The binder, an antibody Fv, covers one helix of an acylphosphatase from Polyporales, together with neighboring loops, part of a second helix and a short strand near the C-terminus. This surface mixes aromatic and aliphatic side chains with charges of both signs. All structures and binding effects described here come from computational prediction, not from experiment.

Target sequence: MTIRTVDFRVKGKVQGVFFRAFARDLAHQHGIVGWVKNDPSGDVVGTAQGSPDALEKFKEGLQKGPEHARVTGVEFTNEASLDRPQFQDFEKVRNPRPS

Starting binder: VH: QVQLQQSGAELVKPGASVKISCKASGVTFTISSVNWVKQRPGKGLEWIGQIWPGSGITNYNGKFKGKATLTADKSSSTAYMQLSSLSSEDSAVYFCARDSYSYGKKPSYYWGQGTSVTVSS VL: DIQMTQTTSSLSASLGDRVTISCRASQDVDFELNWYQQKPDGTVKLLIYYASFLFSGVPSRFSGSGSGTDYSLTISNLEQEDIATYFCQQYWSSPRTFGGGTKLEIK

The two are predicted to dock like this:
Amino acid sequence: MTIRTVDFRVKGKVQGVFFRAFARDLAHQHGIVGWVKNDPSGDVVGTAQGSPDALEKFKEGLQKGPEHARVTGVEFTNEASLDRPQFQDFEKVRNPRPS
Amino acid sequence: QVQLQQSGAELVKPGASVKISCKASGVTFTISSVNWVKQRPGKGLEWIGQIWPGSGITNYNGKFKGKATLTADKSSSTAYMQLSSLSSEDSAVYFCARDSYSYGKKPSYYWGQGTSVTVSS
Amino acid sequence: DIQMTQTTSSLSASLGDRVTISCRASQDVDFELNWYQQKPDGTVKLLIYYASFLFSGVPSRFSGSGSGTDYSLTISNLEQEDIATYFCQQYWSSPRTFGGGTKLEIK
Repeated sequence: MTIRTVDFRVKGKVQGVFFRAFARDLAHQHGIVGWVKNDPSGDVVGTAQGSPDALEKFKEGLQKGPEHARVTGVEFTNEASLDRPQFQDFEKVRNPRPS
Repeated sequence: QVQLQQSGAELVKPGASVKISCKASGVTFTISSVNWVKQRPGKGLEWIGQIWPGSGITNYNGKFKGKATLTADKSSSTAYMQLSSLSSEDSAVYFCARDSYSYGKKPSYYWGQGTSVTVSS
Repeated sequence: DIQMTQTTSSLSASLGDRVTISCRASQDVDFELNWYQQKPDGTVKLLIYYASFLFSGVPSRFSGSGSGTDYSLTISNLEQEDIATYFCQQYWSSPRTFGGGTKLEIK
């Protein structure tokens, strides 16, 4: 089975709207591993890895977003094939609190 | 309309096993998780674990590893929880619940009616 | 495990009142907190998800607020049907954990 990896950046009204939990649920639904976090830019960013078919469904879900989000665009970069996944699960990453 | 129908009450002896079912209707079974929750009389709620029927992924509360086993049958849209080596501590009402935000942007948050398990000597 | 604390175990209030139920997490749960209603017959329904989003079909007299470790459910204009026990639940980390519940009675 071919494993693909992609980096993603979700733009729009996408923070404070449940997006990270939505992405984790979407990943679990399709068997995707990786991570997601809120970027200081206001975007939601991460890495997703899985089969080509699962990754396409994950990409489609990111473009829709959860009910309260307004997705204006999604950038996919660094797409490549892997011999094996680099993550065991899909994790939400907490932003560092300002200090 | 979304419904979760759980199997009926169980009266069982210590040391036995029981398997509780949770049948989903009114929505596609594979697009949400099924979570299981324990409630003892007069006690709070404890999350047992979840299963994602679409991928087969399970996550367990460590307190219930070895006690509970979660499975799902996509053809019948039914999730199952098996409880093994029953003791009086396992007497409780057990709920299944669907918990997902990926279904067409709409959240999917519904609970079954509960299944009472009574372990008697 | 993240411990969820509801310090008030029961409340008594009058029809039409406004009540606030508090929930504190032992760690920051970053708004990943639900509020559930359990009726006396045992049925459980979601009221609020992601700390403040009203679930479909839930009356607007229910609202949620808070951040970090401190969250609240507010019920305004209490009605007879609001007799129930209210639970918070975090889902930031596994295992998901519930508060001990707050039983609401109406005089």

Numbering runs sequentially along each chain and follows no antibody scheme. Binder residues are labeled heavy or light, and all others belong to the target. Each variant is built on, and compared with, the running best.

## Variant 1: light V29E

Light V29E scores below the starting design. The CDR-L1 valine has no persistent target contact, and glutamate only grazes Arg94, while heavy Trp52 loses its contact with Asp25. The new charge may be too poorly paired to offset the cost of replacing a hydrophobic residue.

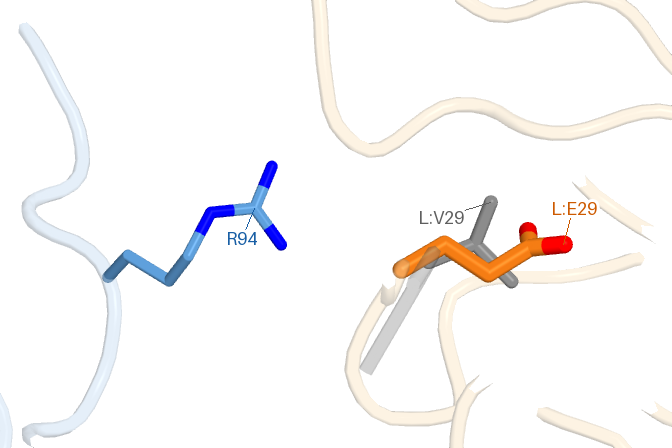
Light V29E is shown near Arg94, with the old side chain gray, the new one orange and the target blue. Dashes in these pictures mark polar contacts in a single prediction; the discussion ignores those that don't recur across predictions.

## Variant 2: light Y49F and Y50F

Together, light Y49F and Y50F are predicted to impair binding. Framework position 49 trades hydrogen bonds to Glu67 and His68 for contact with Phe18. In CDR-L2, position 50 keeps Gly16 and Phe18 but loses Val17. The lost hydrogen bonds are a plausible cause, although the pair does not separate the two mutations.

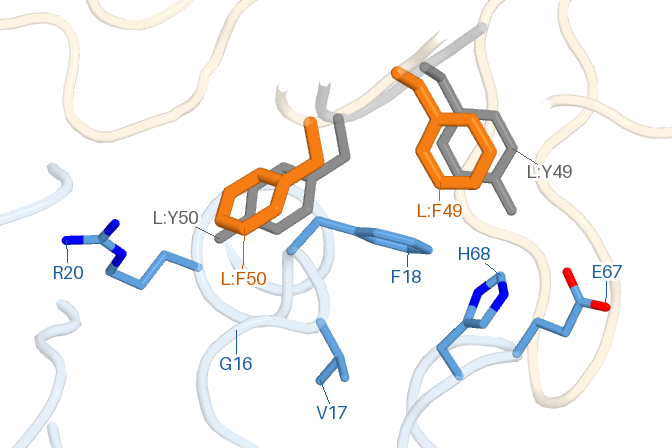
Light Y49F and Y50F are shown with Gly16, Val17, Phe18, Arg20, Glu67 and His68.

## Variant 3: heavy W52N

The calculation strongly disfavors heavy W52N. The CDR-H2 tryptophan lies against Asp25, His28 and Gln29 on the helix, and with asparagine the complex cannot be placed reliably. A small amide probably cannot replace the broad face of the indole.

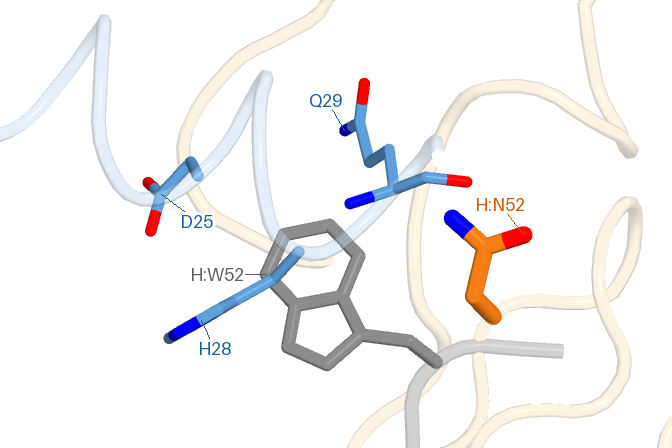
Heavy W52N is shown with Asp25, His28 and Gln29.

## Variant 4: heavy S55R and light Y49Q

Heavy S55R with light Y49Q is expected to hurt considerably. Heavy Ser55, in CDR-H2, hydrogen-bonds to the His28 backbone, and light Tyr49 to Glu67 and His68. Both hydroxyls are removed at once, and no dependable binding geometry emerges, so either mutation could be responsible.

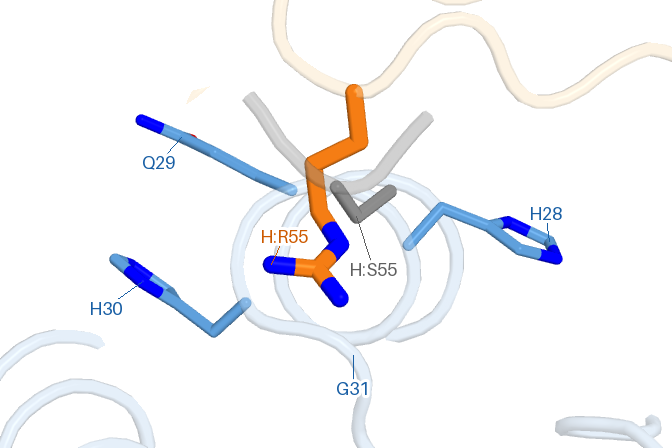
Heavy S55R is shown with His28, Gln29, His30 and Gly31.

## Variant 5: heavy Y101I

Heavy Y101I outperforms the starting design in silico by a wide margin. The CDR-H3 tyrosine touches Phe18 and Phe22, whereas isoleucine keeps Phe22 and reaches Asp25 and Gln29. Heavy Tyr103 also settles against Leu26. The compact, branched side chain may seat the loop better along the helix, even though heavy Asp99 now sits near the like-charged Asp25. This variant becomes the running best.

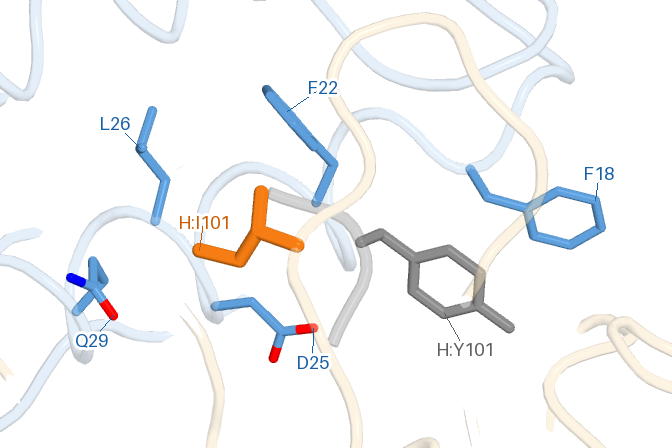
Heavy Y101I is shown with Phe18, Phe22, Asp25, Leu26 and Gln29.

## Variant 6: light F31G

Light F31G is favored by the calculation and is carried forward. The CDR-L1 phenylalanine rests against Phe18, which glycine scarcely reaches, and light Tyr50 gains contact with Ala21. The large ring may have crowded this region, or glycine may relax the loop backbone.

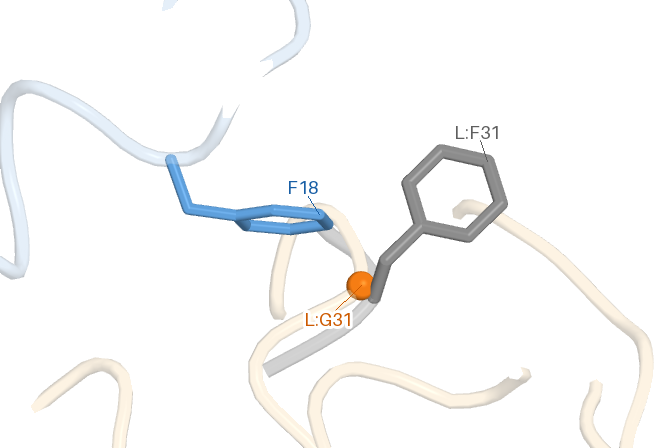
Light F31G is shown with Phe18.

## Variant 7: light E32D

With light E32D, the design scores below the running best. Both acids form a salt bridge from CDR-L1 to Lys92, but the shorter aspartate loses glutamate's contact with Phe18. Length therefore seems to matter as well as charge.

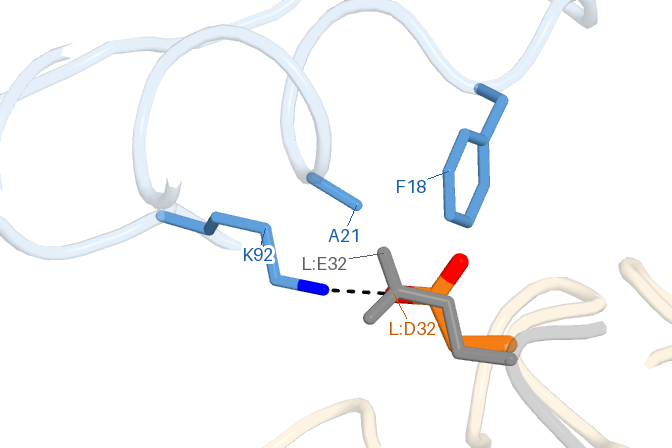
Light E32D is shown with Phe18, Ala21 and Lys92.

## Variant 8: heavy S102G

Heavy S102G leaves predicted binding essentially unchanged and is not kept. In the running best, this CDR-H3 serine only brushes Phe22, Gly65, Pro66 and Glu67, and glycine does the same. The hydroxyl appears dispensable.

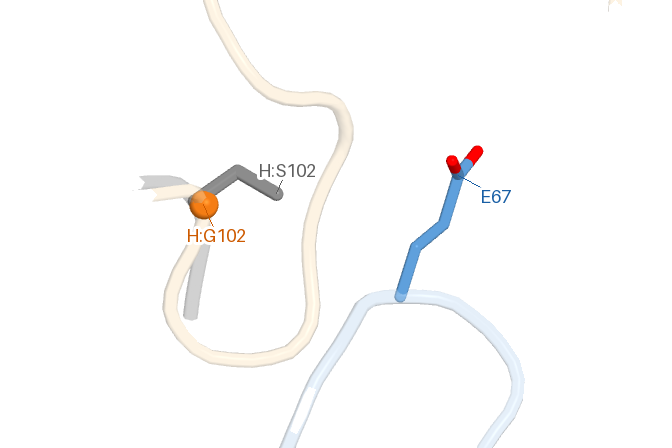
Heavy S102G is shown with Glu67.

## Variant 9: light Y49F

On its own, light Y49F underperforms in silico. Tyrosine hydrogen-bonds to Glu67, whereas phenylalanine holds no lasting target contact. Light-chain gains at Arg24 do not compensate. Because the two side chains differ only by a hydroxyl, that group is probably what matters, consistent with variant 2.

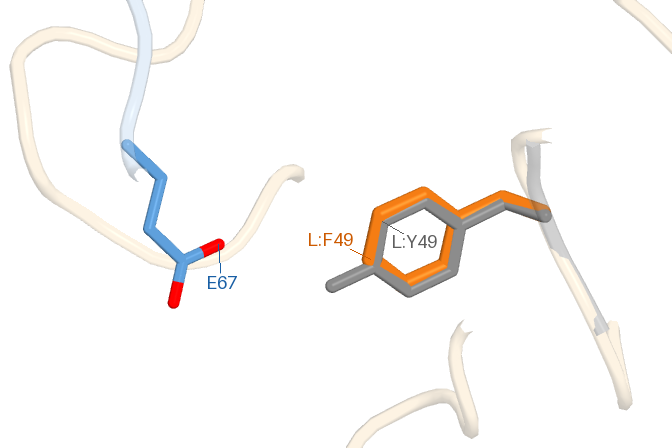
Light Y49F is shown with Glu67.

## Variant 10: heavy W52N

Repeated on the current running best, heavy W52N is predicted to impair binding severely. Asparagine retains Gln29 but loses Asp25 and His28. The hydrogen bonds from heavy Thr30 to Gln29 and from heavy Ser55 to His28 also disappear, suggesting that the tryptophan helps hold its neighbors against the helix.

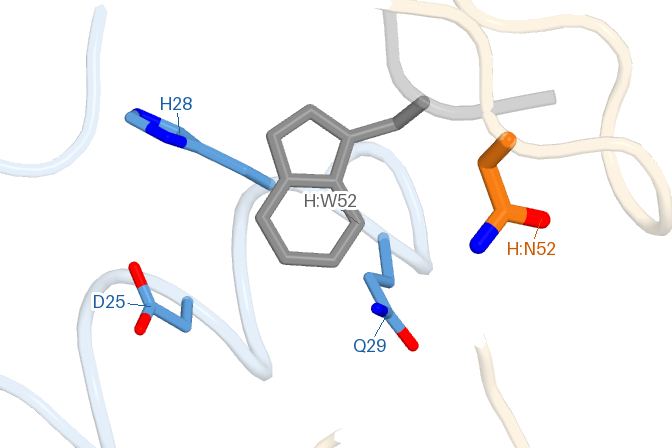
Heavy W52N is shown with Asp25, His28 and Gln29.

## Variant 11: light G31I and F53N

Light G31I combined with F53N is strongly disfavored by the calculation. Isoleucine restores contact with Phe18, but light Glu32 loses it. In CDR-L2, asparagine only skims Phe18 and His68, both of which the phenylalanine lay against. Crowding at position 31, lost aromatic packing at position 53, or both could explain the drop.

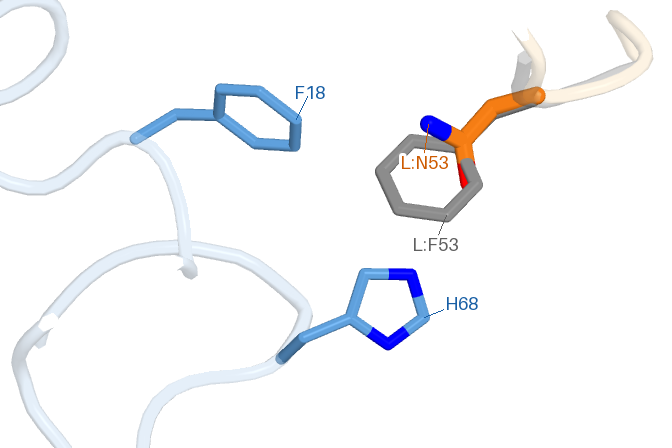
Light F53N is shown with Phe18 and His68.

## Variant 12: heavy S32G and I57V

Heavy S32G and I57V are jointly expected to help, and both enter the running best. In CDR-H1, serine's marginal contact with Gln29 gives way to a hydrogen bond from the glycine backbone. In CDR-H2, valine nestles against His28, which isoleucine only grazed. Smaller residues may allow a closer fit to the end of the helix, but neither mutation is tested alone.

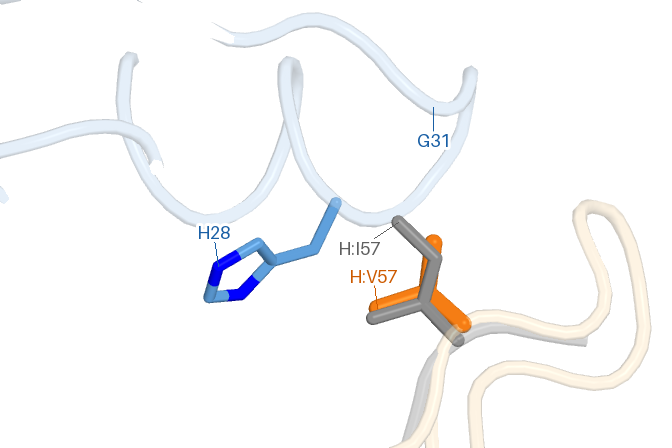
Heavy I57V is shown with His28 and Gly31.

## Variant 13: light S94D

The calculation is indifferent to light S94D, which is not retained. The CDR-L3 serine hardly reaches Arg24. Aspartate forms a salt bridge with it but also approaches Asp89, so attraction and repulsion may cancel.

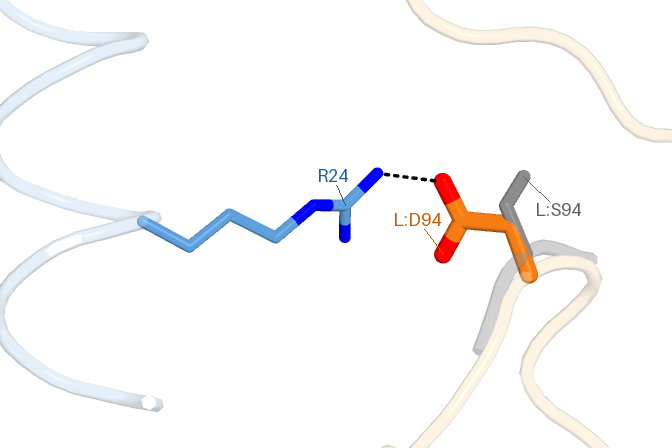
Light S94D is shown with Arg24.

## Variant 14: light D30E

Light D30E scores level with the running best and is set aside. The longer CDR-L1 acid keeps the Arg20 salt bridge, adds one to Arg94 and hydrogen-bonds to Asn95. Meanwhile, light Gln27 loses its hydrogen bond to Arg94, and heavy Ile101 its contact with Leu26. These losses may offset the gains, or such polar contacts may simply be worth little here.

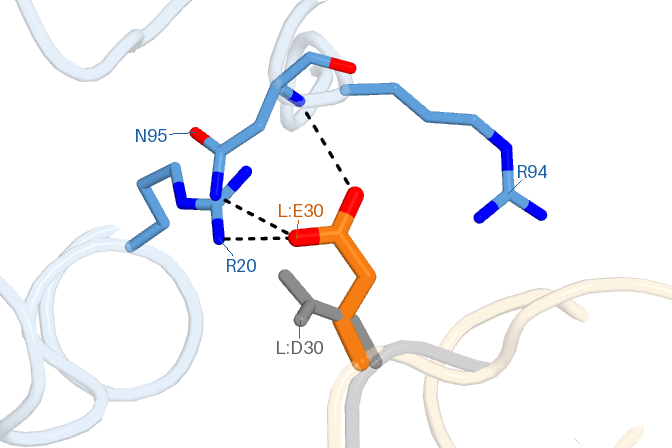
Light D30E is shown with Arg20, Arg94 and Asn95.

## Variant 15: heavy Y103W and light D30T

Heavy Y103W with light D30T is expected neither to help nor to hurt, and the running best stands. The CDR-H3 tryptophan keeps Phe22 and Leu26 but exchanges Gly61 and Lys64 for Asp25 and Gln29. Heavy Ser102 gains contact with the helix as heavy Ile101 loses it. Threonine gives up the Arg20 salt bridge, which appears nonessential, although the two mutations could be compensating for each other.

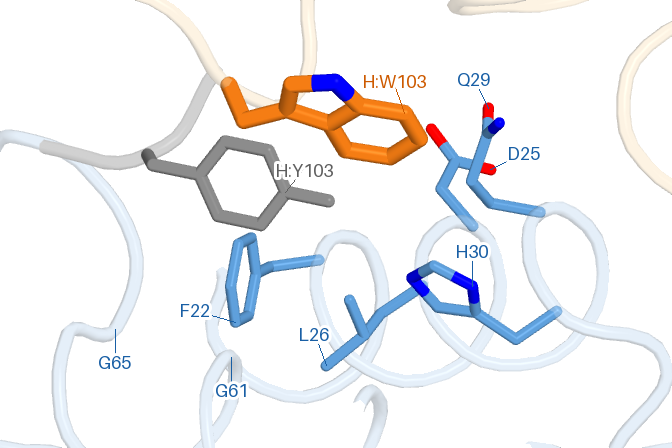
Heavy Y103W is shown with Phe22, Asp25, Leu26, Gln29, His30, Gly61 and Gly65.

## Variant 16: heavy S102G and light G31N

Pairing heavy S102G with light G31N makes no clear difference in silico, and neither is kept. Heavy position 102 stays at the fringe of the interface, while asparagine at light 31 gains contact with Phe18. Since S102G was neutral earlier, asparagine is probably tolerated too, so glycine may not be strictly required at light 31.

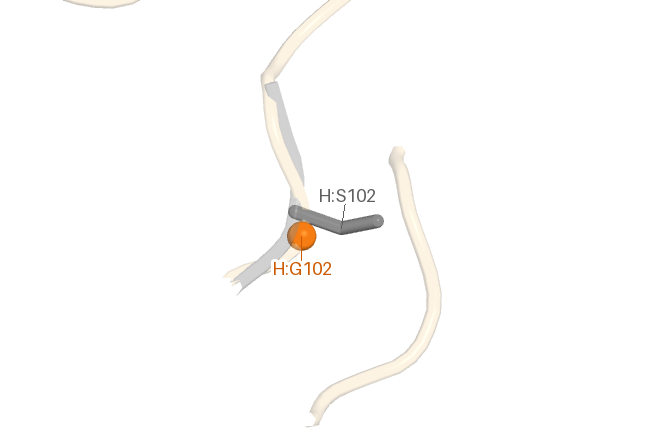
Heavy S102G is shown with no target residue close enough to be drawn.

## Final design and target preferences

The best design overall is variant 12, carrying heavy S32G, I57V and Y101I and light F31G. It scores far above the starting design, and its interface is predicted with confidence.

Final binder: VH: QVQLQQSGAELVKPGASVKISCKASGVTFTIGSVNWVKQRPGKGLEWIGQIWPGSGVTNYNGKFKGKATLTADKSSSTAYMQLSSLSSEDSAVYFCARDSISYGKKPSYYWGQGTSVTVSS VL: DIQMTQTTSSLSASLGDRVTISCRASQDVDGELNWYQQKPDGTVKLLIYYASFLFSGVPSRFSGSGSGTDYSLTISNLEQEDIATYFCQQYWSSPRTFGGGTKLEIK

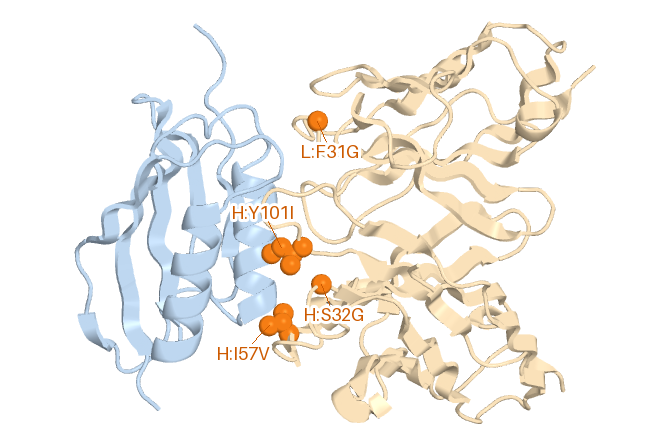
The final complex is shown with the target pale blue, the binder pale orange and the side chains that differ from the start as orange spheres.

Along the helix from Phe22 to Gln29, the predictions favor close, largely hydrophobic packing: tryptophan at heavy 52, isoleucine rather than tyrosine at heavy 101, and an aromatic residue at heavy 103. Heavy Gly32 and Val57 are favored as a pair, beside heavy Ser55 and its hydrogen bond to the His28 backbone.

On the light chain, they favor the Tyr49 hydroxyl for Glu67, a glutamate at position 32 long enough to reach both Lys92 and Phe18, and glycine over phenylalanine at position 31. Light Phe53, against Phe18 and His68, seems worth keeping, although it was only changed in a pair. Light Trp92 lies against Arg20, Lys92 and Arg94 but remains untested.

The calculations argue against replacing heavy Trp52 with a small polar residue, removing the light Tyr49 hydroxyl, shortening light Glu32 or putting an acid at light 29. Extra salt bridges to Arg24 or Arg94 bring no predicted gain, whereas every favored variant makes side chains smaller, which suggests that fit matters more on this surface than added charge.